# A helical minibinder against endonuclease YncB

The target is endonuclease YncB from Pseudomonadota, a member of the thermonuclease family of nucleic acid-cleaving enzymes.

Target sequence: MAVAQYDWSGNAGRMGDEAATPAPIANSRNISGRATVIDGDTLAVAGHRARIRLFGIDAPESSQPCLDGKGRRYDCGGRATASLAQLIGRDGNVVCRTKDVDAYQRLVAECGTAAGVSLNREMVRAGWAIDYVRYSGGRYSVEQRDARIARRGLWAGTFDAPAEWRQRSLK

Starting minibinder, 85 residues: DDDDADLDNRRQILSMIMSDVLVLVYKASPDRTREIARGYHELYPIPSKEMEREIINFVAKNLGKSPKEVYEAYKEQAKENFKQR

Modelled complex:
């Protein structure tokens, strides 16, 4: 199974603010449109066949149970799915900047709303996804800490890391 | 396989504890915390049984602290984090 790697090679980064020149971005692609949420870290965009996997985060699987603050089981996968849908909002439009293609031919991307709200970051800040450091390099560590201290989402109770739960469930 | 998944999980936990050490013990800003984490994840991209030592040494060098001092802070923070569940 091939694992997507984050590429830190330079792209349309800003080098000062005196002159604005259109930067050709030959290898990056913006994909935009109305999104359909599949689970807490996966969506589809109208007009595009490939599924979008949110870069650098890991949300509970749709069948994954969690425990709430009182030790009761609840559907944290469903809650993560709903949280992503809420972030996207009624308009439903997203813009995704692709970073990679994974072994399942999904586009690995950072996605946001037209208002500039990052779905990846806000899912972690809401506590419905974790910072998947293997891929993110700690990119969302501060948002995760904020969620943990505030006991938001998953952090209000106990849960298995989604990657660990997936491994156990396949066995 | 099972060893790879275990090391990934330990890396997740290590990263979380070290972030707390940076913020709570060494009062690092959010940007500084992210920068240090990016640095050790880039330098040691593949989890290994030596990753705790490697990351502690990296953090110590970045902060101008001894590895022993950072290791003790890490150990204490790990205990505190597990008490809170």
């Amino acid at each position: 199974m091939a694992v997507a790697q984050y590429d830190w090679s330079g792209n349309a980064g800003r080098m000062g603010d005196e002159a604005a020149t259109p930067a050709p971005i030959a290898n990056s692609r913006n994909i935009s449109g109305r999104a359909t949420v599949i689970d807490g870290d996966t969506l589809a965009v109208a007009g595009h066949r490939a599924r979008i996997r949110l870069f650098g985060i890991d949300a509970p699987e749709s069948s994954q149970p969690c425990l709430d603050g009182k030790g009761r089981r609840y559907d944290c996968g469903g809650r993560a799915t709903a949280s992503l849908a809420q972030l996207i909002g009624r308009d439903g439009n997203v813009v995704c900047r692709t970073k990679d293609v994974d072994a399942y031919q999904r586009l690995v991307a950072e996605c946001g709303t037209a208002a500039g709200v990052s779905l990846n970051r806000e899912m972690v800040r809401a506590g419905w996804a974790i910072d998947y450091v293997r891929y993110s390099g700690g990119r969302y560590s501060v948002e995760q800490r904020d969620a943990r201290i505030a006991r938001r989402g998953l952090w209000a109770g106990t849960f298995d890391a989604p990657a660990e739960w997936r491994q156990r469930s396949l066995k | 396989d099972d060893d790879d998944a275990d090391l990934d999980n330990r890396r997740q936990i290590l990263s979380m504890i070290m972030s707390d050490v940076l913020v709570l013990v060494y009062k690092a800003s959010p940007d500084r915390t992210r920068e240090i984490a990016r640095g050790y994840h880039e330098l040691y991209p593949i989890p290994s049984k030596e990753m705790e030592r490697e990351i502690i040494n990296f953090v110590a060098k970045n902060l101008g602290k001894s590895p022993k001092e950072v290791y003790e802070a890490y150990k204490e923070q790990a205990k505190e984090n597990f008490k809170q569940r």

The site combines target loops, running through D131, V133 and G137, with a helix carrying V142, E143, R145 and R148. The binder meets this surface with its first two helices.

All structures and effects on binding described here are computed predictions, not measurements. Each round makes one or two substitutions in the running best, which at first is the starting design.

## Helix 2 at the target surface

Round 1 compares R34K with the running best, and the predicted advantage goes to the running best by a wide margin. Binder R34 rests against target V142 and forms a salt bridge with target E143, despite the nearby positive charge of target R121. With lysine, the binder has no reliable placement. Charge alone seems insufficient, so arginine's reach or its broad guanidinium group may matter.

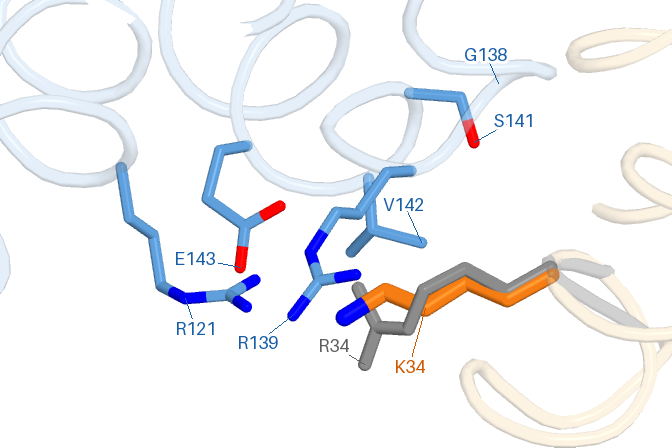
R34K laid onto the earlier pose, with the old side chain gray, the new one orange, and target residues including R121, V142 and E143 blue. Here and below, any dashes link polar atoms that lie close in one sampled model; a bond that most other predictions lack is treated as absent in the text.

In round 2, the H41E variant is predicted to be far less able to bind. Binder H41 lies against target V133 and G137, whereas the glutamate variant cannot be positioned with confidence. A carboxylate is probably a poor replacement for a ring on this uncharged patch.

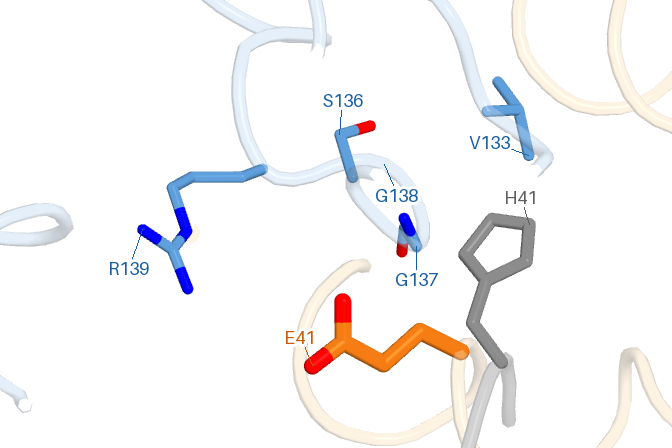
H41E beside target V133, G137 and G138.

## Helix 1 and the loop around target V133

Round 3 makes Q12N, and the modelled interaction is severely undermined. Binder Q12 hydrogen-bonds to the backbone of target D131 and V133 while leaning on target Y132 and V133. Asparagine keeps the amide but is one methylene shorter, and no dependable binding mode remains. The amide may simply fall short of the backbone.

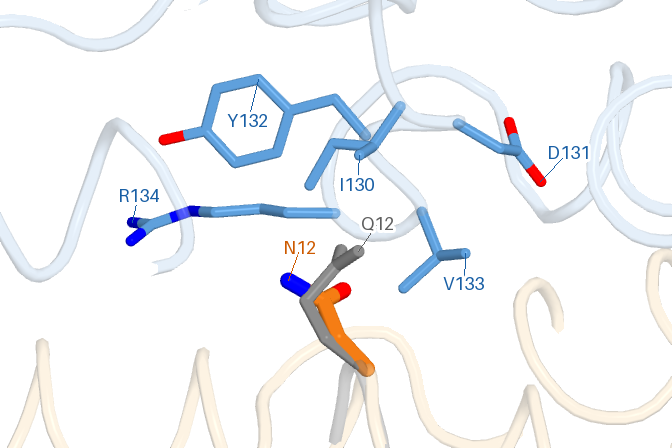
Q12N laid onto the earlier pose, near target D131, Y132 and V133.

Carrying S19P, the round 4 complex is predicted to be much less stable than the running best. Binder S19 only grazes target S141 and R145, yet proline leaves the whole placement uncertain. Proline lacks the backbone NH that a helix uses for hydrogen bonding, so distortion of helix 1 is a likelier cause than lost contact.

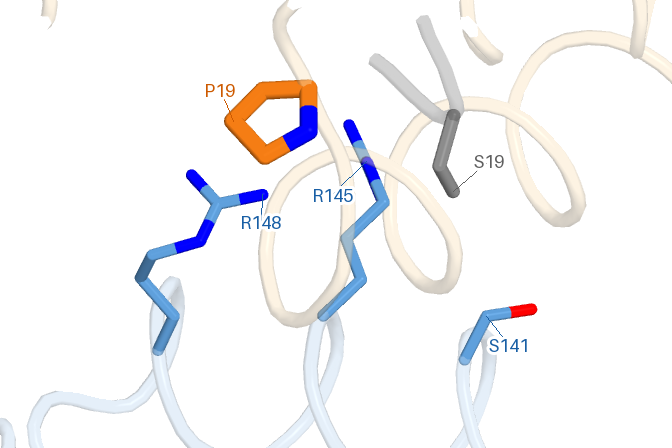
S19P laid onto the earlier pose, near target S141, R145 and R148.

Following Q12E in round 5, the binder is expected to bind far more weakly. Glutamate matches glutamine's length, but the backbone hydrogen bonds give way to an unresolved pose. A charged carboxylate cannot donate a hydrogen bond and is costly to remove from water, which suggests that length alone is not enough.

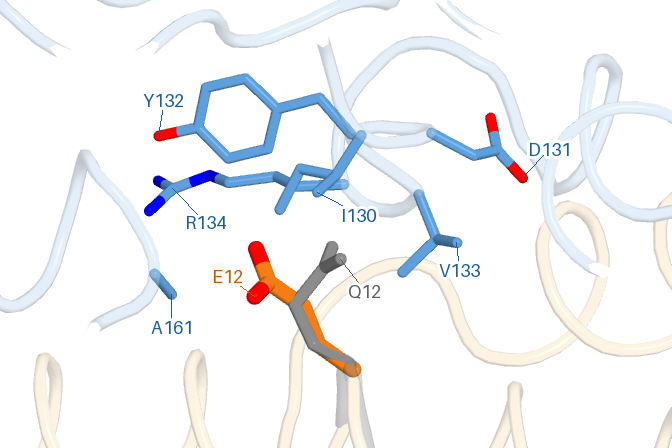
Q12E laid onto the earlier pose, near target D131, V133 and R134.

Round 6 combines Q12W and D20W, and the computed effect on binding is highly detrimental. The pair removes both the loop-binding amide and the salt bridges from binder D20 to target R145 and R148, and no credible docking emerges. Bulky indoles could crowd either site, but the two substitutions cannot be judged separately here.

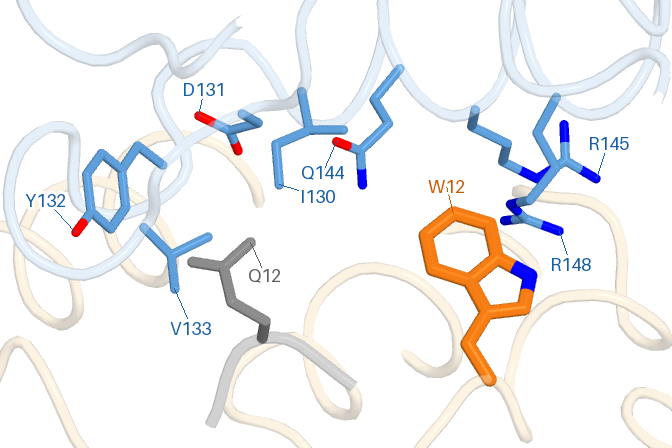
Q12W laid onto the earlier pose, with target D131, V133, R145 and R148.

Round 7 sets Q12I against the running best, which holds a large predicted advantage. Isoleucine might seem a good partner for target V133, but it cannot reproduce glutamine's hydrogen bonds, and the binder's position becomes uncertain. Hydrophobic character apparently does not make up for them.

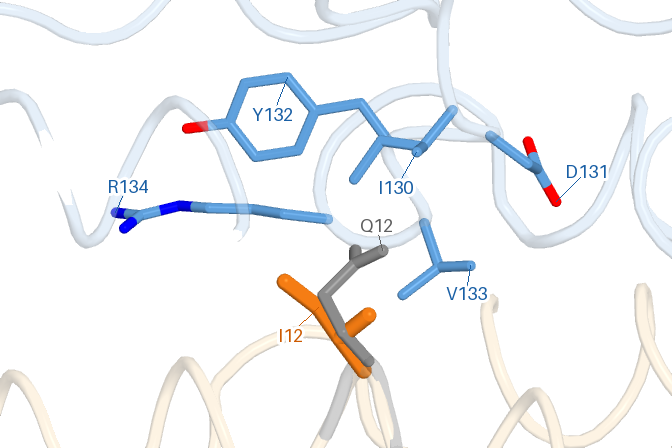
Q12I laid onto the earlier pose, near target I130, D131 and V133.

## Across both binder helices

The round 8 variant, L24W with R34Q, is predicted to be far less able to bind. Beforehand, binder L24 touches target R145 and binder R34 pairs with target E143; afterwards, no contacts can be trusted. Added bulk at position 24, lost charge at position 34, or both could be responsible.

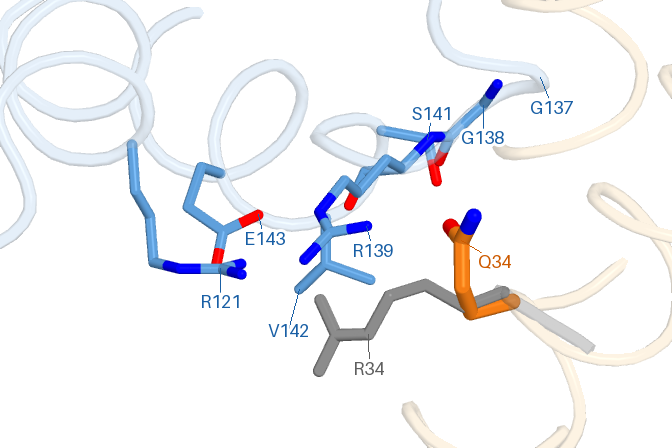
R34Q laid onto the earlier pose, near target R121, V142 and E143.

With Q12E and H41F together in round 9, the modelled interaction is badly undermined. Both original residues contact target V133, and the variant finds no convincing pose. Since Q12E alone already does great harm, this round says little about whether phenylalanine suits position 41.

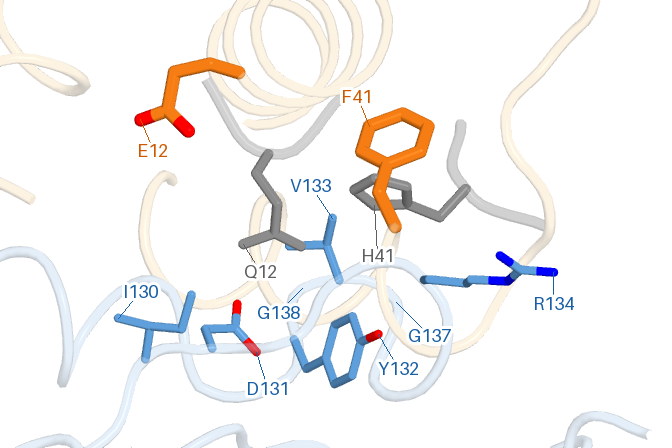
Q12E and H41F laid onto the earlier pose, near target D131, V133 and G137.

Carrying R34W, the round 10 complex appears far less stable in the prediction than the running best. Tryptophan offers a broad surface but cannot form the salt bridge to target E143, and the placement is again unreliable. Read alongside R34K, this suggests that the position needs arginine's charge and shape together.

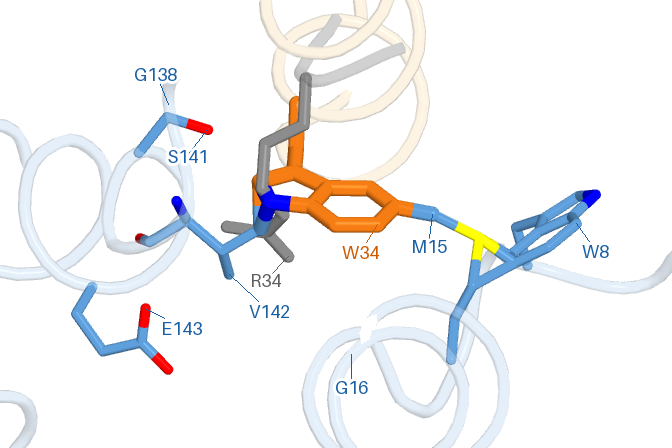
R34W with target residues including W8, M15, V142 and E143.

## The binder's N-terminus

Following D2Q in round 11, the binder is expected to bind about as strongly as before. Binder D2 has no steady partner in this model, and glutamine only brushes target Q167, consistent with a peripheral position. Elsewhere, binder T33 comes to rest on target V142 without evident benefit. The starting design remains the running best.

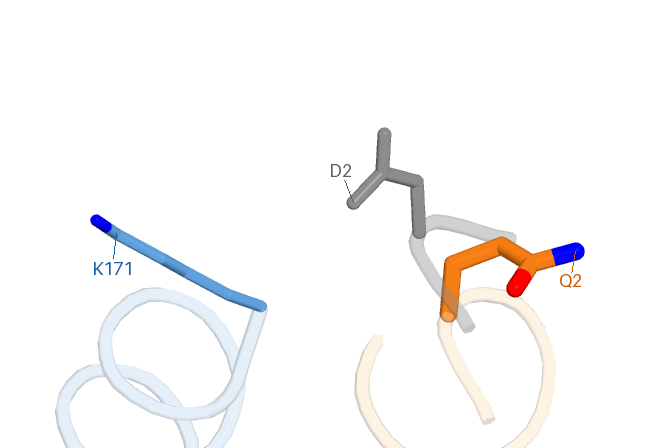
D2Q with target K171.

## Around target V142 and the neighboring loops

Round 12 tries T33I, and its computed effect on binding is favorable. On helix 2, binder T33 only skims target S141, whereas isoleucine packs against target V142. Exchanging a hydroxyl for a larger hydrocarbon group plausibly suits that nonpolar neighbor. Although binder L24 loses its contact with target R145, T33I is carried forward.

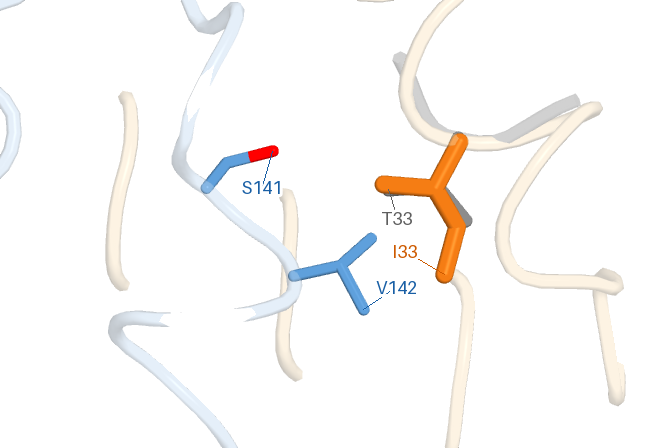
T33I beside target S141 and V142.

Round 13 weighs Q12K against the new running best, and the prediction strongly favors the running best. Glutamine's hydrogen bonds to the backbone of target D131 and V133 are replaced by no well-defined arrangement. Lysine can donate hydrogen bonds, but it is longer, charged and unable to accept them. Like the other replacements here, it points to a need for a neutral amide at a particular distance.

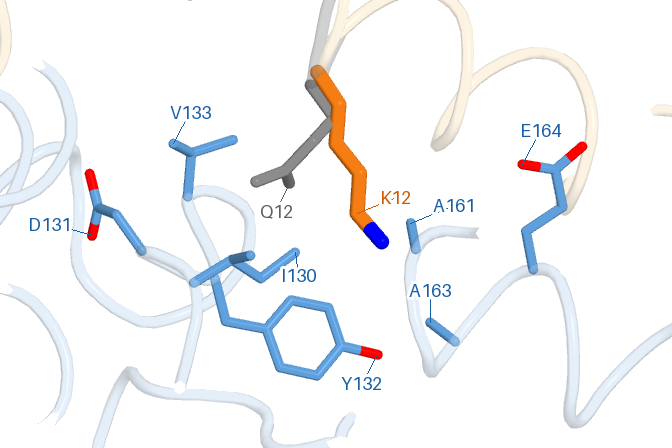
Q12K laid onto the earlier pose, near target D131, V133 and E164.

In round 14, the A37H variant is predicted to be far better able to bind. Binder A37, on helix 2, scarcely reaches target G137 and G138, while histidine lies against G138. Glycine leaves the backbone exposed, so a larger side chain may fill space that alanine leaves empty. Target V133 also gains a contact with binder R11 and loses one with binder H41. A37H joins T33I in the running best.

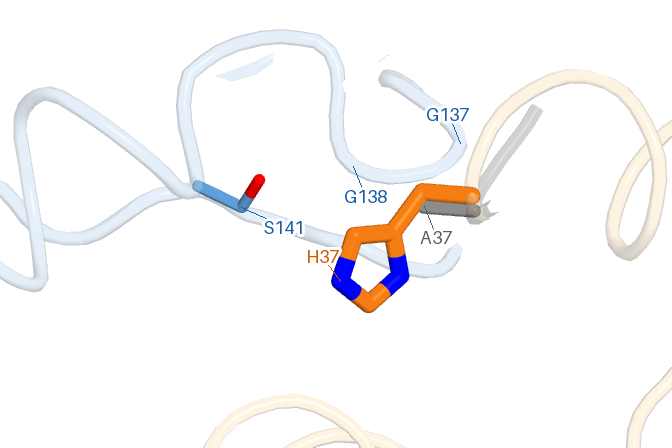
A37H beside target G137, G138 and S141.

## Around target E164 and S141

Due to N9H in round 15, the modelled interaction is reinforced. Binder N9, on helix 1, makes only glancing contact with target E164, while histidine both hydrogen-bonds to it and packs against it. An imidazole NH is a natural donor for a carboxylate. The pose also shifts: binder S19 gains a hydrogen bond to target S141, and binder D2 loses a salt bridge it has by now formed with target K171. The benefit may therefore extend beyond position 9. N9H is kept.

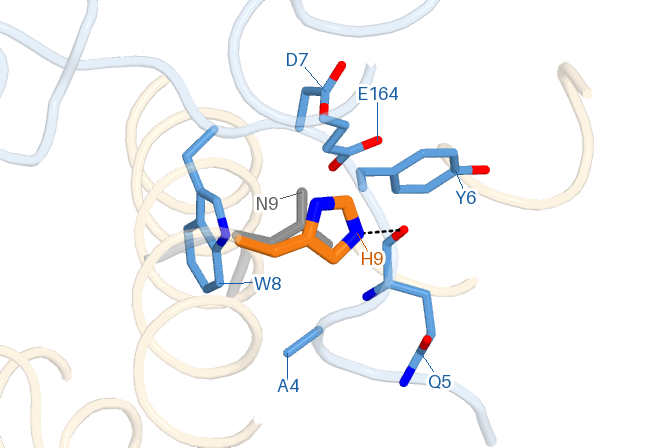
N9H with the old binder laid onto the new pose, near target Y6, W8 and E164.

Carrying S19T and H37N, the round 16 complex is predicted to be more stable than the running best. Binder T19 retains the hydrogen bond to target S141 and, with its extra methyl group, adds packing against target S141 and R145. Binder N37 preserves histidine's contact with target G138 and adds hydrogen bonds to that glycine's backbone and to target S141.

The pose shifts again, and binder R34 no longer rests on target V142. Compact polar side chains seem well matched to this patch, but neither substitution is tested alone, so the credit belongs to the pair. Both are carried forward.

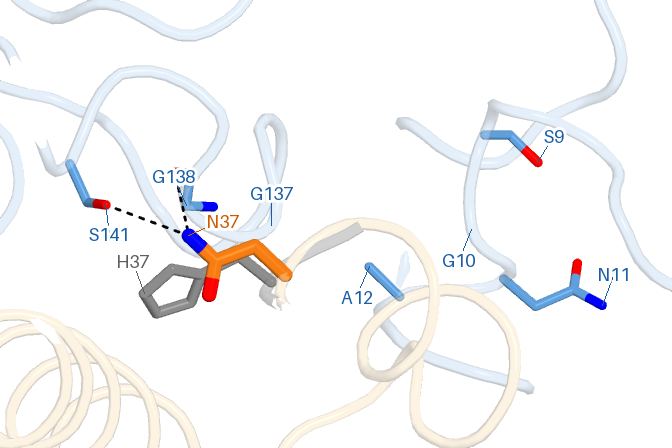
H37N with target residues including G137, G138 and S141.

## Farther along helix 2

Following L43K in round 17, the binder is expected to bind about as strongly as before. Neither leucine nor lysine makes lasting contact with the target, which probably explains why so large a chemical change matters so little. The substitution is not kept.

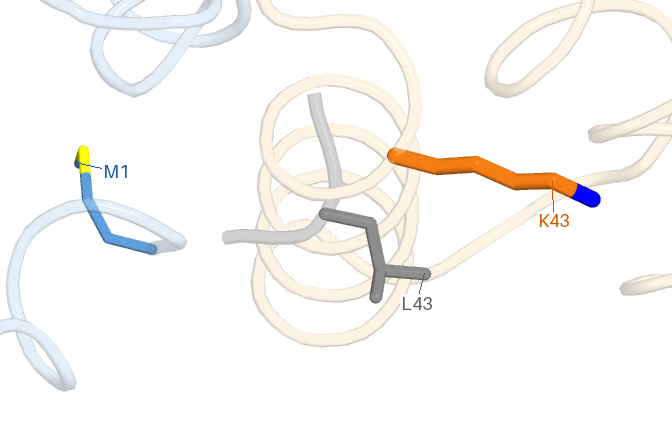
L43K with target M1.

## What YncB wants from a binder

The best design overall is that of round 16, carrying N9H, S19T, T33I and A37N relative to the start. It is predicted to bind far better than the starting design, and its interface is modelled with confidence.

Final sequence: DDDDADLDHRRQILSMIMTDVLVLVYKASPDRIREINRGYHELYPIPSKEMEREIINFVAKNLGKSPKEVYEAYKEQAKENFKQR

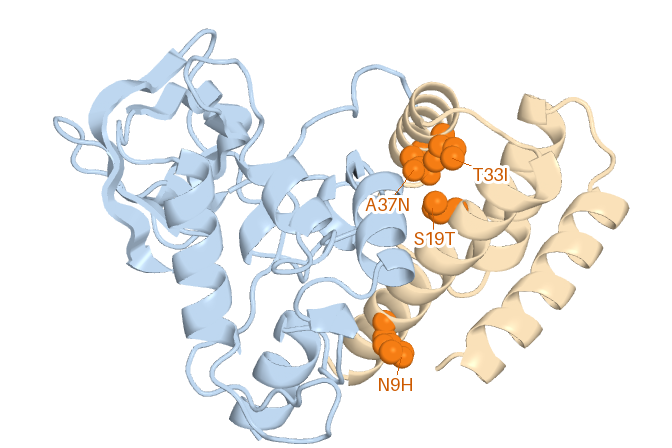
The whole final complex, with the target pale blue, the binder pale orange and the side chains that differ from the start as orange spheres.

The predictions favor keeping binder Q12, whose amide meets the backbone of target D131 and V133, and binder R34, which pairs with target E143. Even close chemical relatives fare badly at these positions. At binder position 41, beside target G137, histidine is much preferred to glutamate.

Around those anchors, the predictions favor a hydrophobic isoleucine at binder position 33 for target V142, and a hydrogen-bonding histidine at position 9 for target E164. Position 37 benefits from a side chain that reaches target G138. Histidine does so, and asparagine combined with threonine at position 19 does better still, with both hydrogen-bonding to target S141.

In the final model, binder D8 also pairs with target R134, and binder D20 with target R145 and R148, while binder M16, V23 and L24 pack along those last two arginines. These contacts suggest acidic and nonpolar partners for the target's arginines, although none is tested alone. The contacts of binder L24 and D2 come and go between rounds, and both are present in the final model.

The predictions argue against changing the length or chemistry of binder Q12 or R34, placing a negative charge at position 41, or putting proline in the middle of helix 1. The changes tried at peripheral positions 2 and 43 make little difference to predicted binding.